Biochemist: The target is a bacterial carrier domain-containing protein.

Its sequence is: MHDQLLALITGVVEELNERRSEKIPTEDLPGVVLYGDAGVFDSMHLVNFLALVEEALEDEFDVEISLTSEKAVSRRVSPFSSVRRLIDFIDEEMRLAAAS

The starting antibody Fv, numbered sequentially along each chain, is: VH: EVQLQQSGPGLVKPSQTLSLTCAISGDSSELLFVQDNWIRQSPSRGLEWLGRTISTRRVRNDYAVSVKSRITINPDTSKNQFSLQLNSVTPEDTAVYYCARQFGGEDIDDDDEDKSVWGQGTMVTVSS VL: QAVVTQPASVSGSPGQSITISCTGTSSNVRYLYLVSWYQQHPGKAPKLIIYEDKKASSGISYRFSGSKSGNTASLTISGLQAEDEANYYCSSLFLIMSFGGGTKVTVL

Here is the predicted structure of the unmutated complex.
């Protein structure tokens, strides 16, 4: 699952990079900080990125997961401190959706 | 210059649906994305974010937990508008309601000013 | 539960500096995320003055400055003037908008 999620997120980042003047590095994508002092996004751009990831998840896995809910915001460890953390959060949410 | 103009009734009876519309006008720079929000303000609760709509290839909404079961935000791109519906209102929903557009143009660069434009506000009273 | 808290009021005399605090209320180990500050005069919509903790919005007086340390963000108004009398709100701009309860600034 992690490899599939990484591939999905890589696709979204590559799509964004076609329009960005400063490219998001993809060579060590799991280590890329999404939001915060060293983050590649401000708050508004992060929301847009997460919406694209949600759309890709629906297309690839036919799941409806919210990445911008209060559940994500209230976590002890931010899922947006790195792409790896985001993948962990998505994987957990997908497992919870499958169990219900 | 982007401007937001609100419309809708100022008085709603308990248990009815509050409906407001926000019309957007004015010249916009190249926009990468927009996020359209509803916020309300009451003396007892201050400013309270209710939710937003984000349009990619499909409409996506985020709603505050406190109103999630009763709220709908709908974009209408043909009229350059977005709406708020809040069902089953009570006197605790009495507030000034604001629409607000957040938007960015290009990627993050040295012109990364946070752009946020608010409507004029609509006082909505919920009373029998 | 509120994500951030503010004092109910702050006052100062013309020419003085005042500071308004915005403190995270979460028990989690995370830091307070990027903070914005809004100014609201009576009968008006809120106006964004500071975003991303310390960046001034376009056209905002240099007398307004923001800072953040740990779980507390601060708005400082230097050279206090009568027109600064307003309500001031902090917000967390992380994913969802969460607002503090507001601080009424009185110029004595």
């Amino acid at each position: 699952m992690h490899d599939q999620l990484l591939a999905l997120i890589t696709g979204v980042v590559e799509e964004l990079n076609e329009r960005r003047s400063e490219k998001i590095p993809t060579e060590d994508l799991p280590g890329v900080v999404l939001y915060g002092d060293a983050g590649v996004f401000d708050s508004m751009h992060l929301v847009n990125f997460l919406a694209l990831v949600e759309e890709a998840l629906e297309d690839e896995f036919d799941v409806e997961i919210s990445l911008t809910s209060e559940k994500a915001v209230s976590r002890r460890v931010s899922p947006f401190s790195s792409v790896r953390r985001l993948i962990d959060f998505i994987d957990e949410e997908m497992r919870l959706a499958a169990a219900s | 210059e982007v401007q937001l103009q609100q419309s809708g009734p100022g008085l709603v009876k308990p248990s009815q649906t509050l409906s407001l519309t926000c019309a957007i006008s004015g010249d916009s720079s190249e926009l990468l994305f927009v996020q359209d929000n509803w916020i309300r303000q009451s003396p007892s609760r201050g400013l309270e974010w209710l939710g937003r709509t984000i349009s990619t290839r499909r409409v996506r909404n985020d709603y505050a937990v406190s109103v999630k079961s009763r709220i709908t935000i709908n974009p209408d791109t043909s009229k350059n508008q977005f709406s708020l519906q809040l069902n089953s209102v009570t006197p605790e929903d009495t507030a000034v309601y604001y629409c607000a557009r957040q938007f960015g143009g290009e990627d993050i660069d040295d012109d990364d000013e946070d752009k946020s434009v608010w409507g004029q506000g609509t006082m909505v009273t919920v009373s029998s | 539960q509120a994500v951030v808290t503010q004092p109910a009021s702050v006052s100062g005399s013309p020419g003085q500096s005042i500071t308004i605090s915005c403190t995270g209320t979460s028990s989690n180990v995370r830091y307070l995320y990027l903070v914005s500050w809004y100014q609201q005069h009576p009968g008006k919509a809120p106006k964004l003055i500071i975003y991303e903790d310390k960046k001034a919005s376009s056209g905002i007086s240099y007398r307004f400055s923001g800072s953040k340390s740990g779980n507390t963000a601060s708005l400082t108004i230097s050279g206090l003037q009568a027109e600064d009398e307003a309500n001031y709100y902090c917000s967390s701009l992380f994913l969802i908008m969460s607002f503090g309860g507001g601080t009424k600034v009185t110029v004595l």

Structural biologist: All the structures and effects we discuss are predictions, and real binding may differ.

Biochemist: What does heavy D107→N do?

Structural biologist: This CDR-H3 aspartate lies against target loop residues R20 and S21, hydrogen bonding to the serine's side chain and backbone. The mutation is predicted to be harmless but no help, so the starting design remains the incumbent. Asparagine keeps the side-chain bond, and the charge seems dispensable.

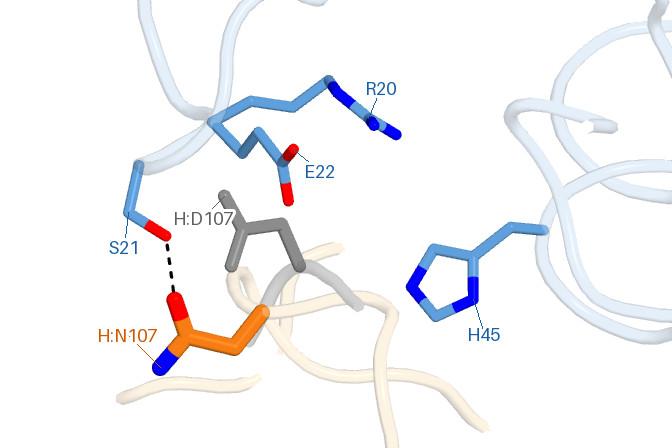
Heavy D107→N near target R20, S21, E22 and H45, with the old side chain gray, the new one orange and target residues blue. Only one of the repeated predictions is pictured each time, with dashes for its possible hydrogen bonds; the text goes by what most predictions agree on, which may be fewer bonds.

Biochemist: And removing that side chain, with heavy D107→G?

Structural biologist: Expected affinity is about the same. Glycine only grazes target R19, and contacts from heavy V65 to target E70 and heavy I108 to target F41 disappear. The bonds to target S21 apparently contribute little.

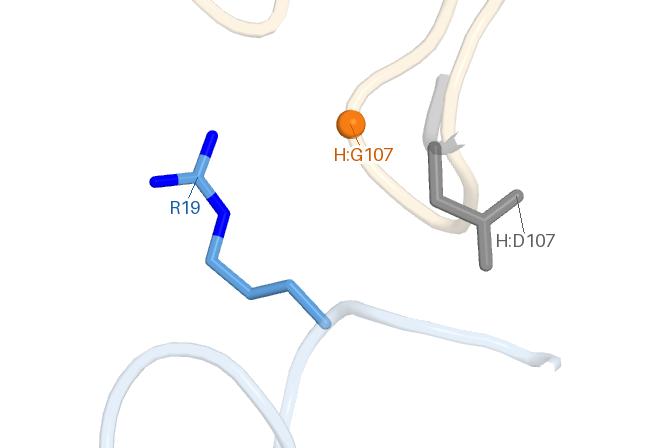
Heavy D107→G near target R19, with the old binder overlaid on the new pose.

Biochemist: What about heavy F33→A together with heavy T56→S?

Structural biologist: The CDR-H1 phenylalanine rests on target M44, H45 and N48, and the CDR-H2 threonine on target L52. The variant ties with the incumbent in silico. Alanine retains only target M44, serine brushes target A51, and heavy Q35 loses its bond to the target backbone. The contacts don't explain why this costs so little.

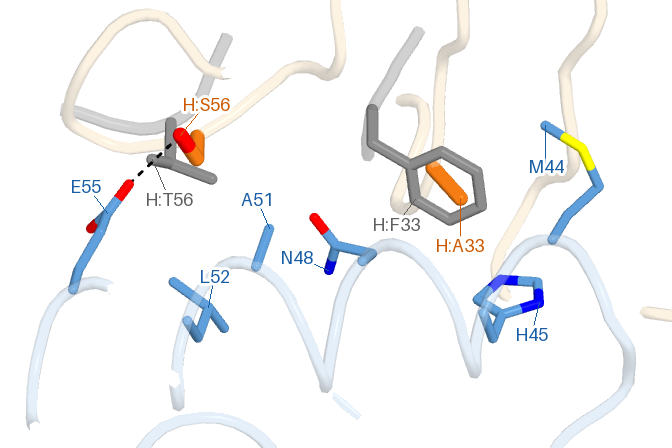
Heavy F33→A and T56→S with target M44, H45, N48, A51 and L52.

Biochemist: How does light L32→Y fare?

Structural biologist: That CDR-L1 leucine has no lasting target contact. The variant is a better predicted binder and becomes the incumbent. Tyrosine lies against target Y35 and G36, and its backbone hydrogen bonds to Y35, while light L34 eases off that residue. The broad ring probably helps by covering more of this target loop.

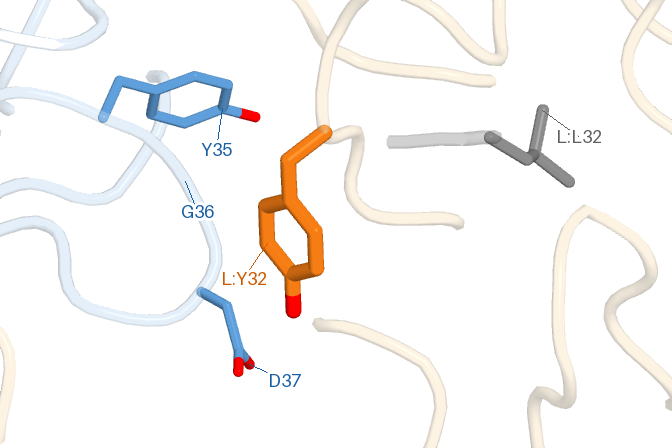
Light L32→Y beside target Y35, G36 and D37, with the old binder overlaid on the new pose.

Biochemist: And nearby, light L34→E?

Structural biologist: The leucine now only skims target Y35 and D42. Glutamate is expected to enhance affinity and is carried forward. Its backbone bonds to target Y35, and its side chain to the backbone of target S43, while light L93 loses its bond to that serine. A hydrogen-bond acceptor may suit the start of this helix, where backbone amides are typically exposed, despite the nearby negative charge of target D42.

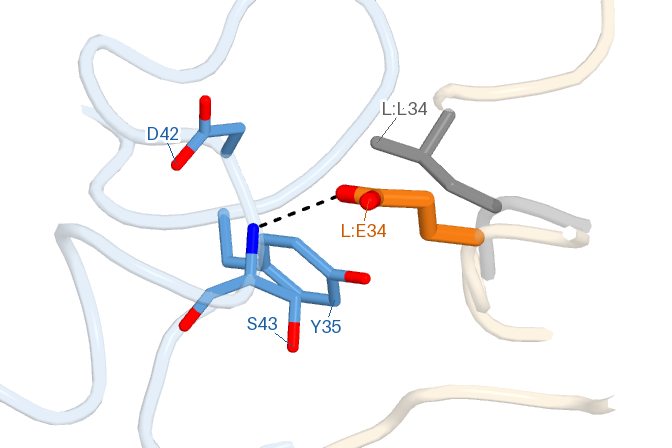
Light L34→E with target Y35, D42 and S43.

Biochemist: What about a larger ring, heavy F33→W?

Structural biologist: Phenylalanine still sits on target M44, H45 and N48. Predicted binding hardly changes, and the incumbent stays. Tryptophan meets target L16, N48 and L52, apparently trading one patch for another.

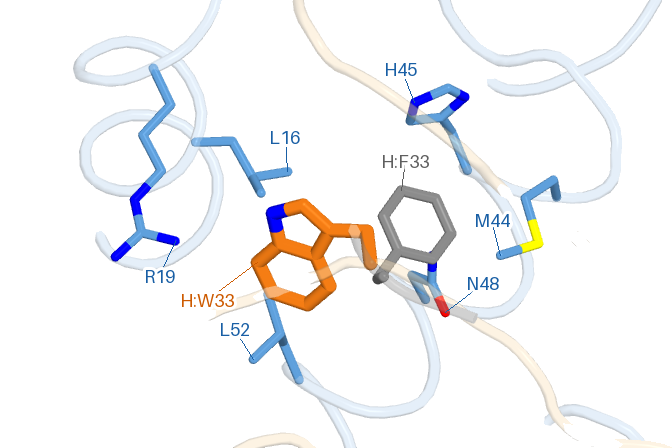
Heavy F33→W among target L16, M44, H45, N48 and L52.

Biochemist: What happens with light V29→I?

Structural biologist: This CDR-L1 valine makes no persistent target contact. The mutation is neutral in silico, probably because isoleucine makes none either.

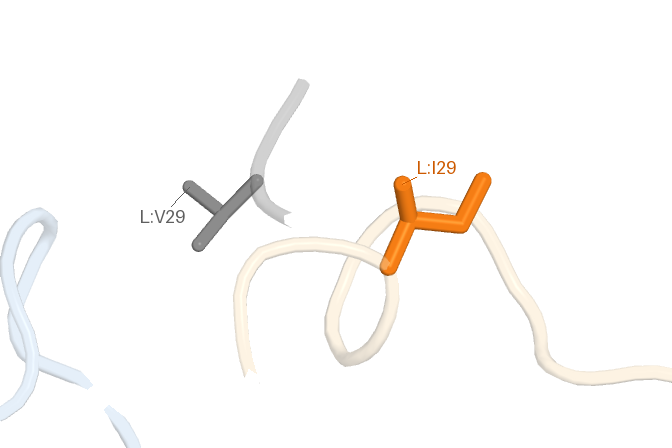
Light V29→I, with the old binder overlaid on the new pose and no target residue close enough to draw.

Biochemist: Suppose heavy R60→K is combined with heavy D107→N?

Structural biologist: The CDR-H2 arginine lies along target E54 and E55 and forms salt bridges with E54 and E58, while the aspartate bonds to target S21. The pair outperforms the incumbent in silico, and both mutations are kept. Lysine retains the bridge to target E54, contacts A51 and hydrogen bonds to T68. Asparagine only brushes target R19 to S21, and light L95 leaves target V73. Since heavy D107→N alone is neutral in the starting design, lysine's fit may be the reason, but no variant tests it alone.

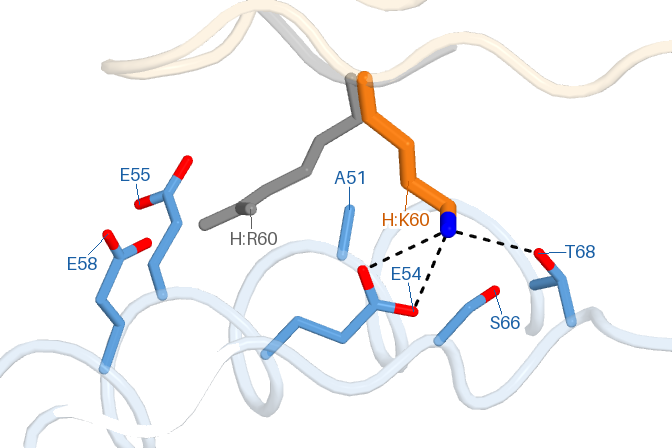
Heavy R60→K with target A51, E54, E55, E58 and T68.

Biochemist: And heavy E113→V?

Structural biologist: This CDR-H3 glutamate has no steady partner on the target. The change is predicted to be harmless, without benefit. Valine finds no partner either and isn't kept.

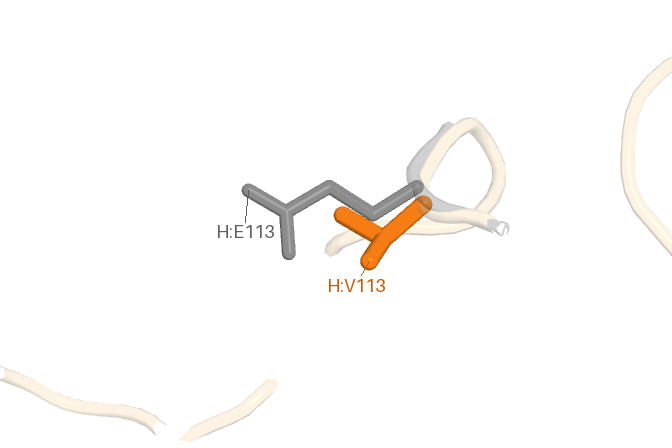
Heavy E113→V, with no target residue near enough to show.

Biochemist: What comes of light F94→Q?

Structural biologist: That CDR-L3 ring nestles against target Y35, V73 and F80. The variant comes out level in silico. Glutamine makes only glancing contacts, but light E34 settles against target Y35 and D42, and heavy N107 bonds to the backbone of target R19, which may compensate.

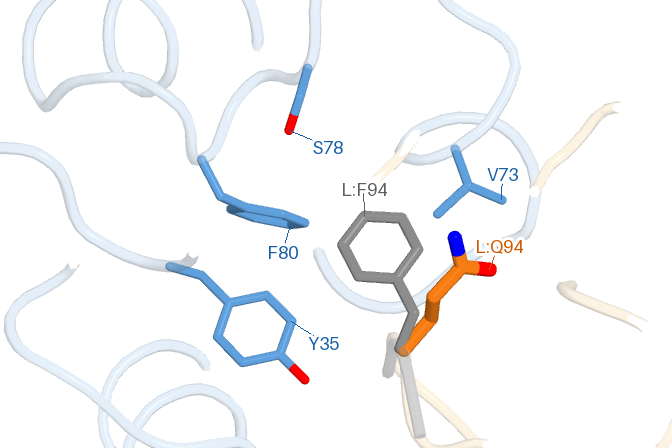
Light F94→Q with target Y35, V73, S78 and F80.

Biochemist: How about shortening an acid, heavy E106→D?

Structural biologist: The glutamate, in CDR-H3, just reaches target R19, R20 and H45. Expected affinity is essentially unchanged. Aspartate sits more closely against both arginines but forms no salt bridge, perhaps why nothing is gained.

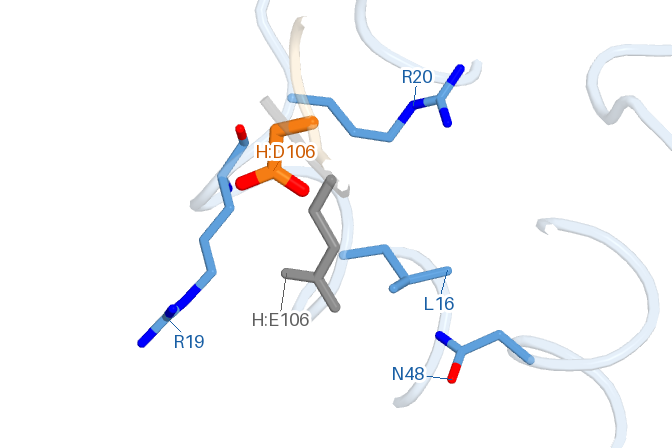
Heavy E106→D near target L16, R19, R20 and N48.

Biochemist: And reversing a charge, light E52→K?

Structural biologist: This CDR-L2 glutamate sits against target D42, acid beside acid. The variant is neither a better nor a poorer predicted binder, so it isn't adopted. Lysine does form a salt bridge with target D42, and CDR-H3 gains contacts, but heavy F33 loses target M44 and light L93 loses target S43. These changes may cancel, and salt bridges exposed to water are often worth little.

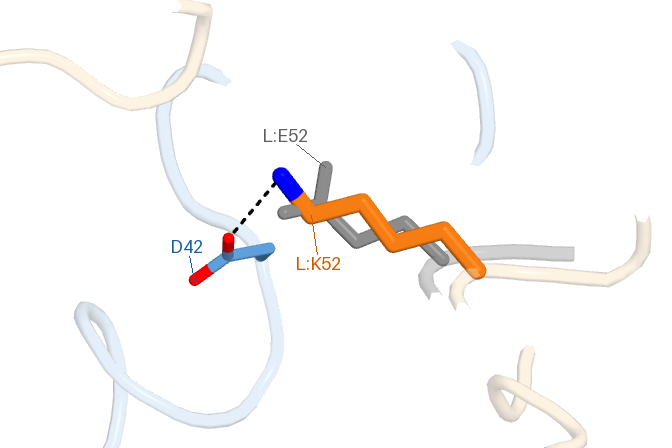
Light E52→K beside target D42.

Biochemist: What does heavy T56→I change?

Structural biologist: In the incumbent, threonine hydrogen bonds to target E55. Predicted affinity holds steady. Isoleucine leans on target N48 and L52 instead, and heavy R57 loses its backbone bond to target E55. Added packing seems to balance the lost polar contacts.

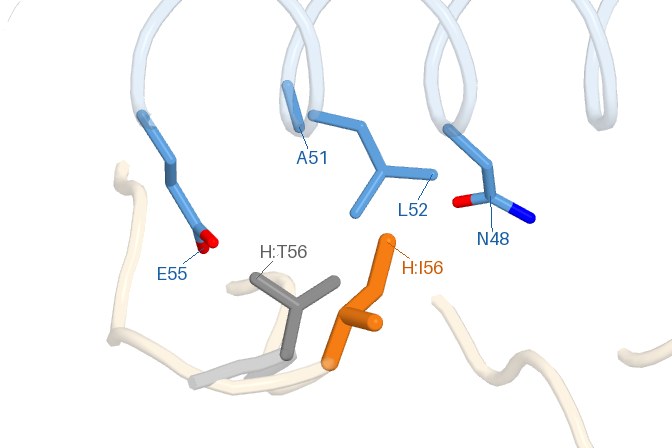
Heavy T56→I with target N48, A51, L52 and E55.

Biochemist: And light L95→V?

Structural biologist: This CDR-L3 leucine touches target T68 and F80. Valine is predicted to be harmless, though no improvement. It keeps both contacts and adds target V73, suggesting that a smaller hydrophobic side chain serves equally well.

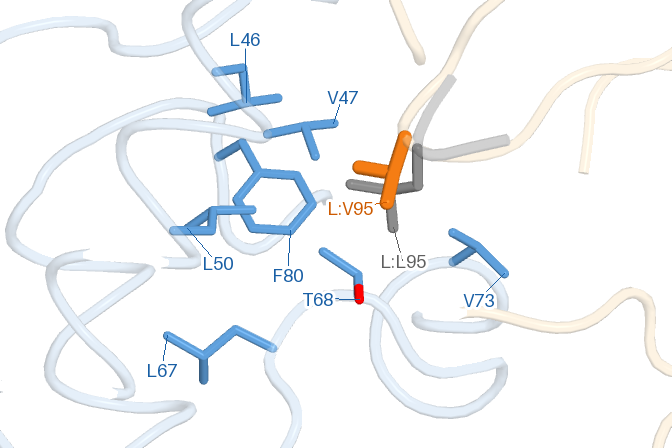
Light L95→V among target L46, T68, V73 and F80.

Biochemist: What about light F94→M?

Structural biologist: The incumbent still has phenylalanine against target Y35, V73 and F80. The variant matches it in silico. Methionine reaches the same residues, so a flexible nonpolar chain can apparently replace the ring.

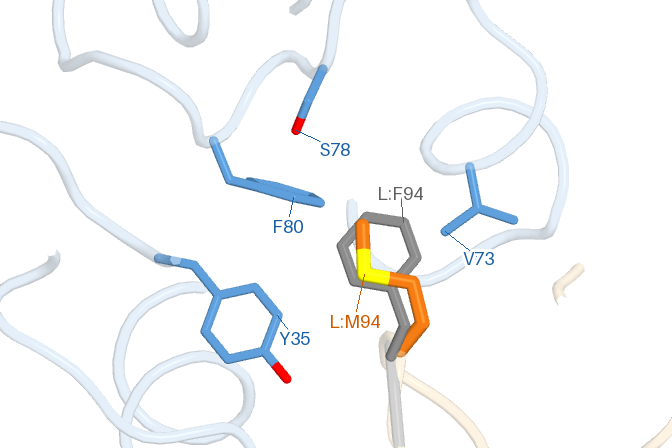
Light F94→M with target Y35, V73, S78 and F80.

Biochemist: How does light L95→K turn out?

Structural biologist: It replaces the leucine resting on target T68 and F80. This variant is a far poorer predicted binder and is dropped. The pose shifts, lysine merely grazes target S43 and M44, and heavy K60 loses target A51 and T68, although CDR-L1 gains some contacts. With valine tolerated here, the likely problem is putting a long, charged side chain into a largely nonpolar patch.

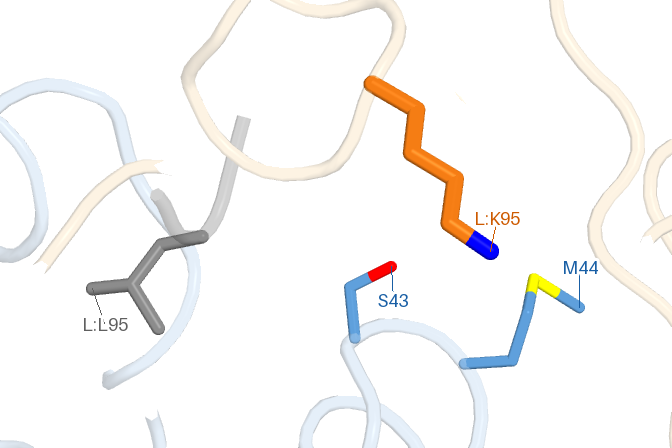
Light L95→K near target S43 and M44, with the old binder overlaid on the new pose.

Biochemist: And heavy R57→Q?

Structural biologist: This CDR-H2 arginine holds target E55 through a salt bridge and a bond from its own backbone. No real change in affinity is expected, and the incumbent stays. Glutamine keeps the backbone bond and lies against target E55, so the charge appears optional.

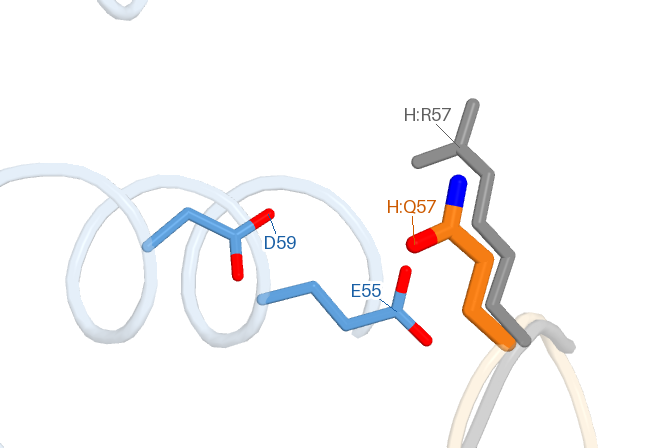
Heavy R57→Q with target E55 and D59.

Biochemist: Which design is best overall?

Structural biologist: The one carrying light L32→Y, light L34→E, heavy R60→K and heavy D107→N, a far better predicted binder than the start, with a confidently modelled interface.

Its sequence is: VH: EVQLQQSGPGLVKPSQTLSLTCAISGDSSELLFVQDNWIRQSPSRGLEWLGRTISTRRVKNDYAVSVKSRITINPDTSKNQFSLQLNSVTPEDTAVYYCARQFGGENIDDDDEDKSVWGQGTMVTVSS VL: QAVVTQPASVSGSPGQSITISCTGTSSNVRYYYEVSWYQQHPGKAPKLIIYEDKKASSGISYRFSGSKSGNTASLTISGLQAEDEANYYCSSLFLIMSFGGGTKVTVL

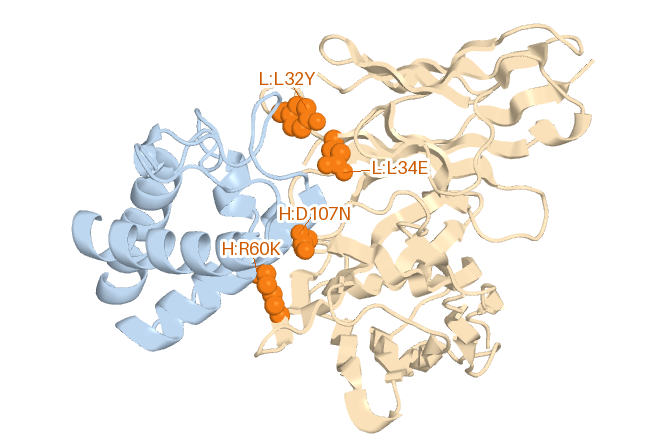
The whole final complex, with the target pale blue, the binder pale orange and the side chains that differ from the start as orange spheres.

Biochemist: So what does this target want from a binder?

Structural biologist: The predictions favor tyrosine at light 32, covering the target loop from Y35 to D37, and a hydrogen-bond acceptor such as glutamate at light 34, facing the backbone of target S43. They also favor leucine or valine at light 95, against target T68 and F80. Lysine there is the clearest thing to avoid, whereas neighbouring light 94 accepts methionine or even glutamine.

On the heavy chain, basic CDR-H2 residues face the target's acidic helix: heavy R58 pairs with target E58 and D59, and heavy K60, favored alongside heavy N107, links target E54 and T68. Heavy 33, 56, 57 and 107 tolerate substitution. Changing residues that stay out of contact brings no predicted gain, and neither does adding a salt bridge to target D42.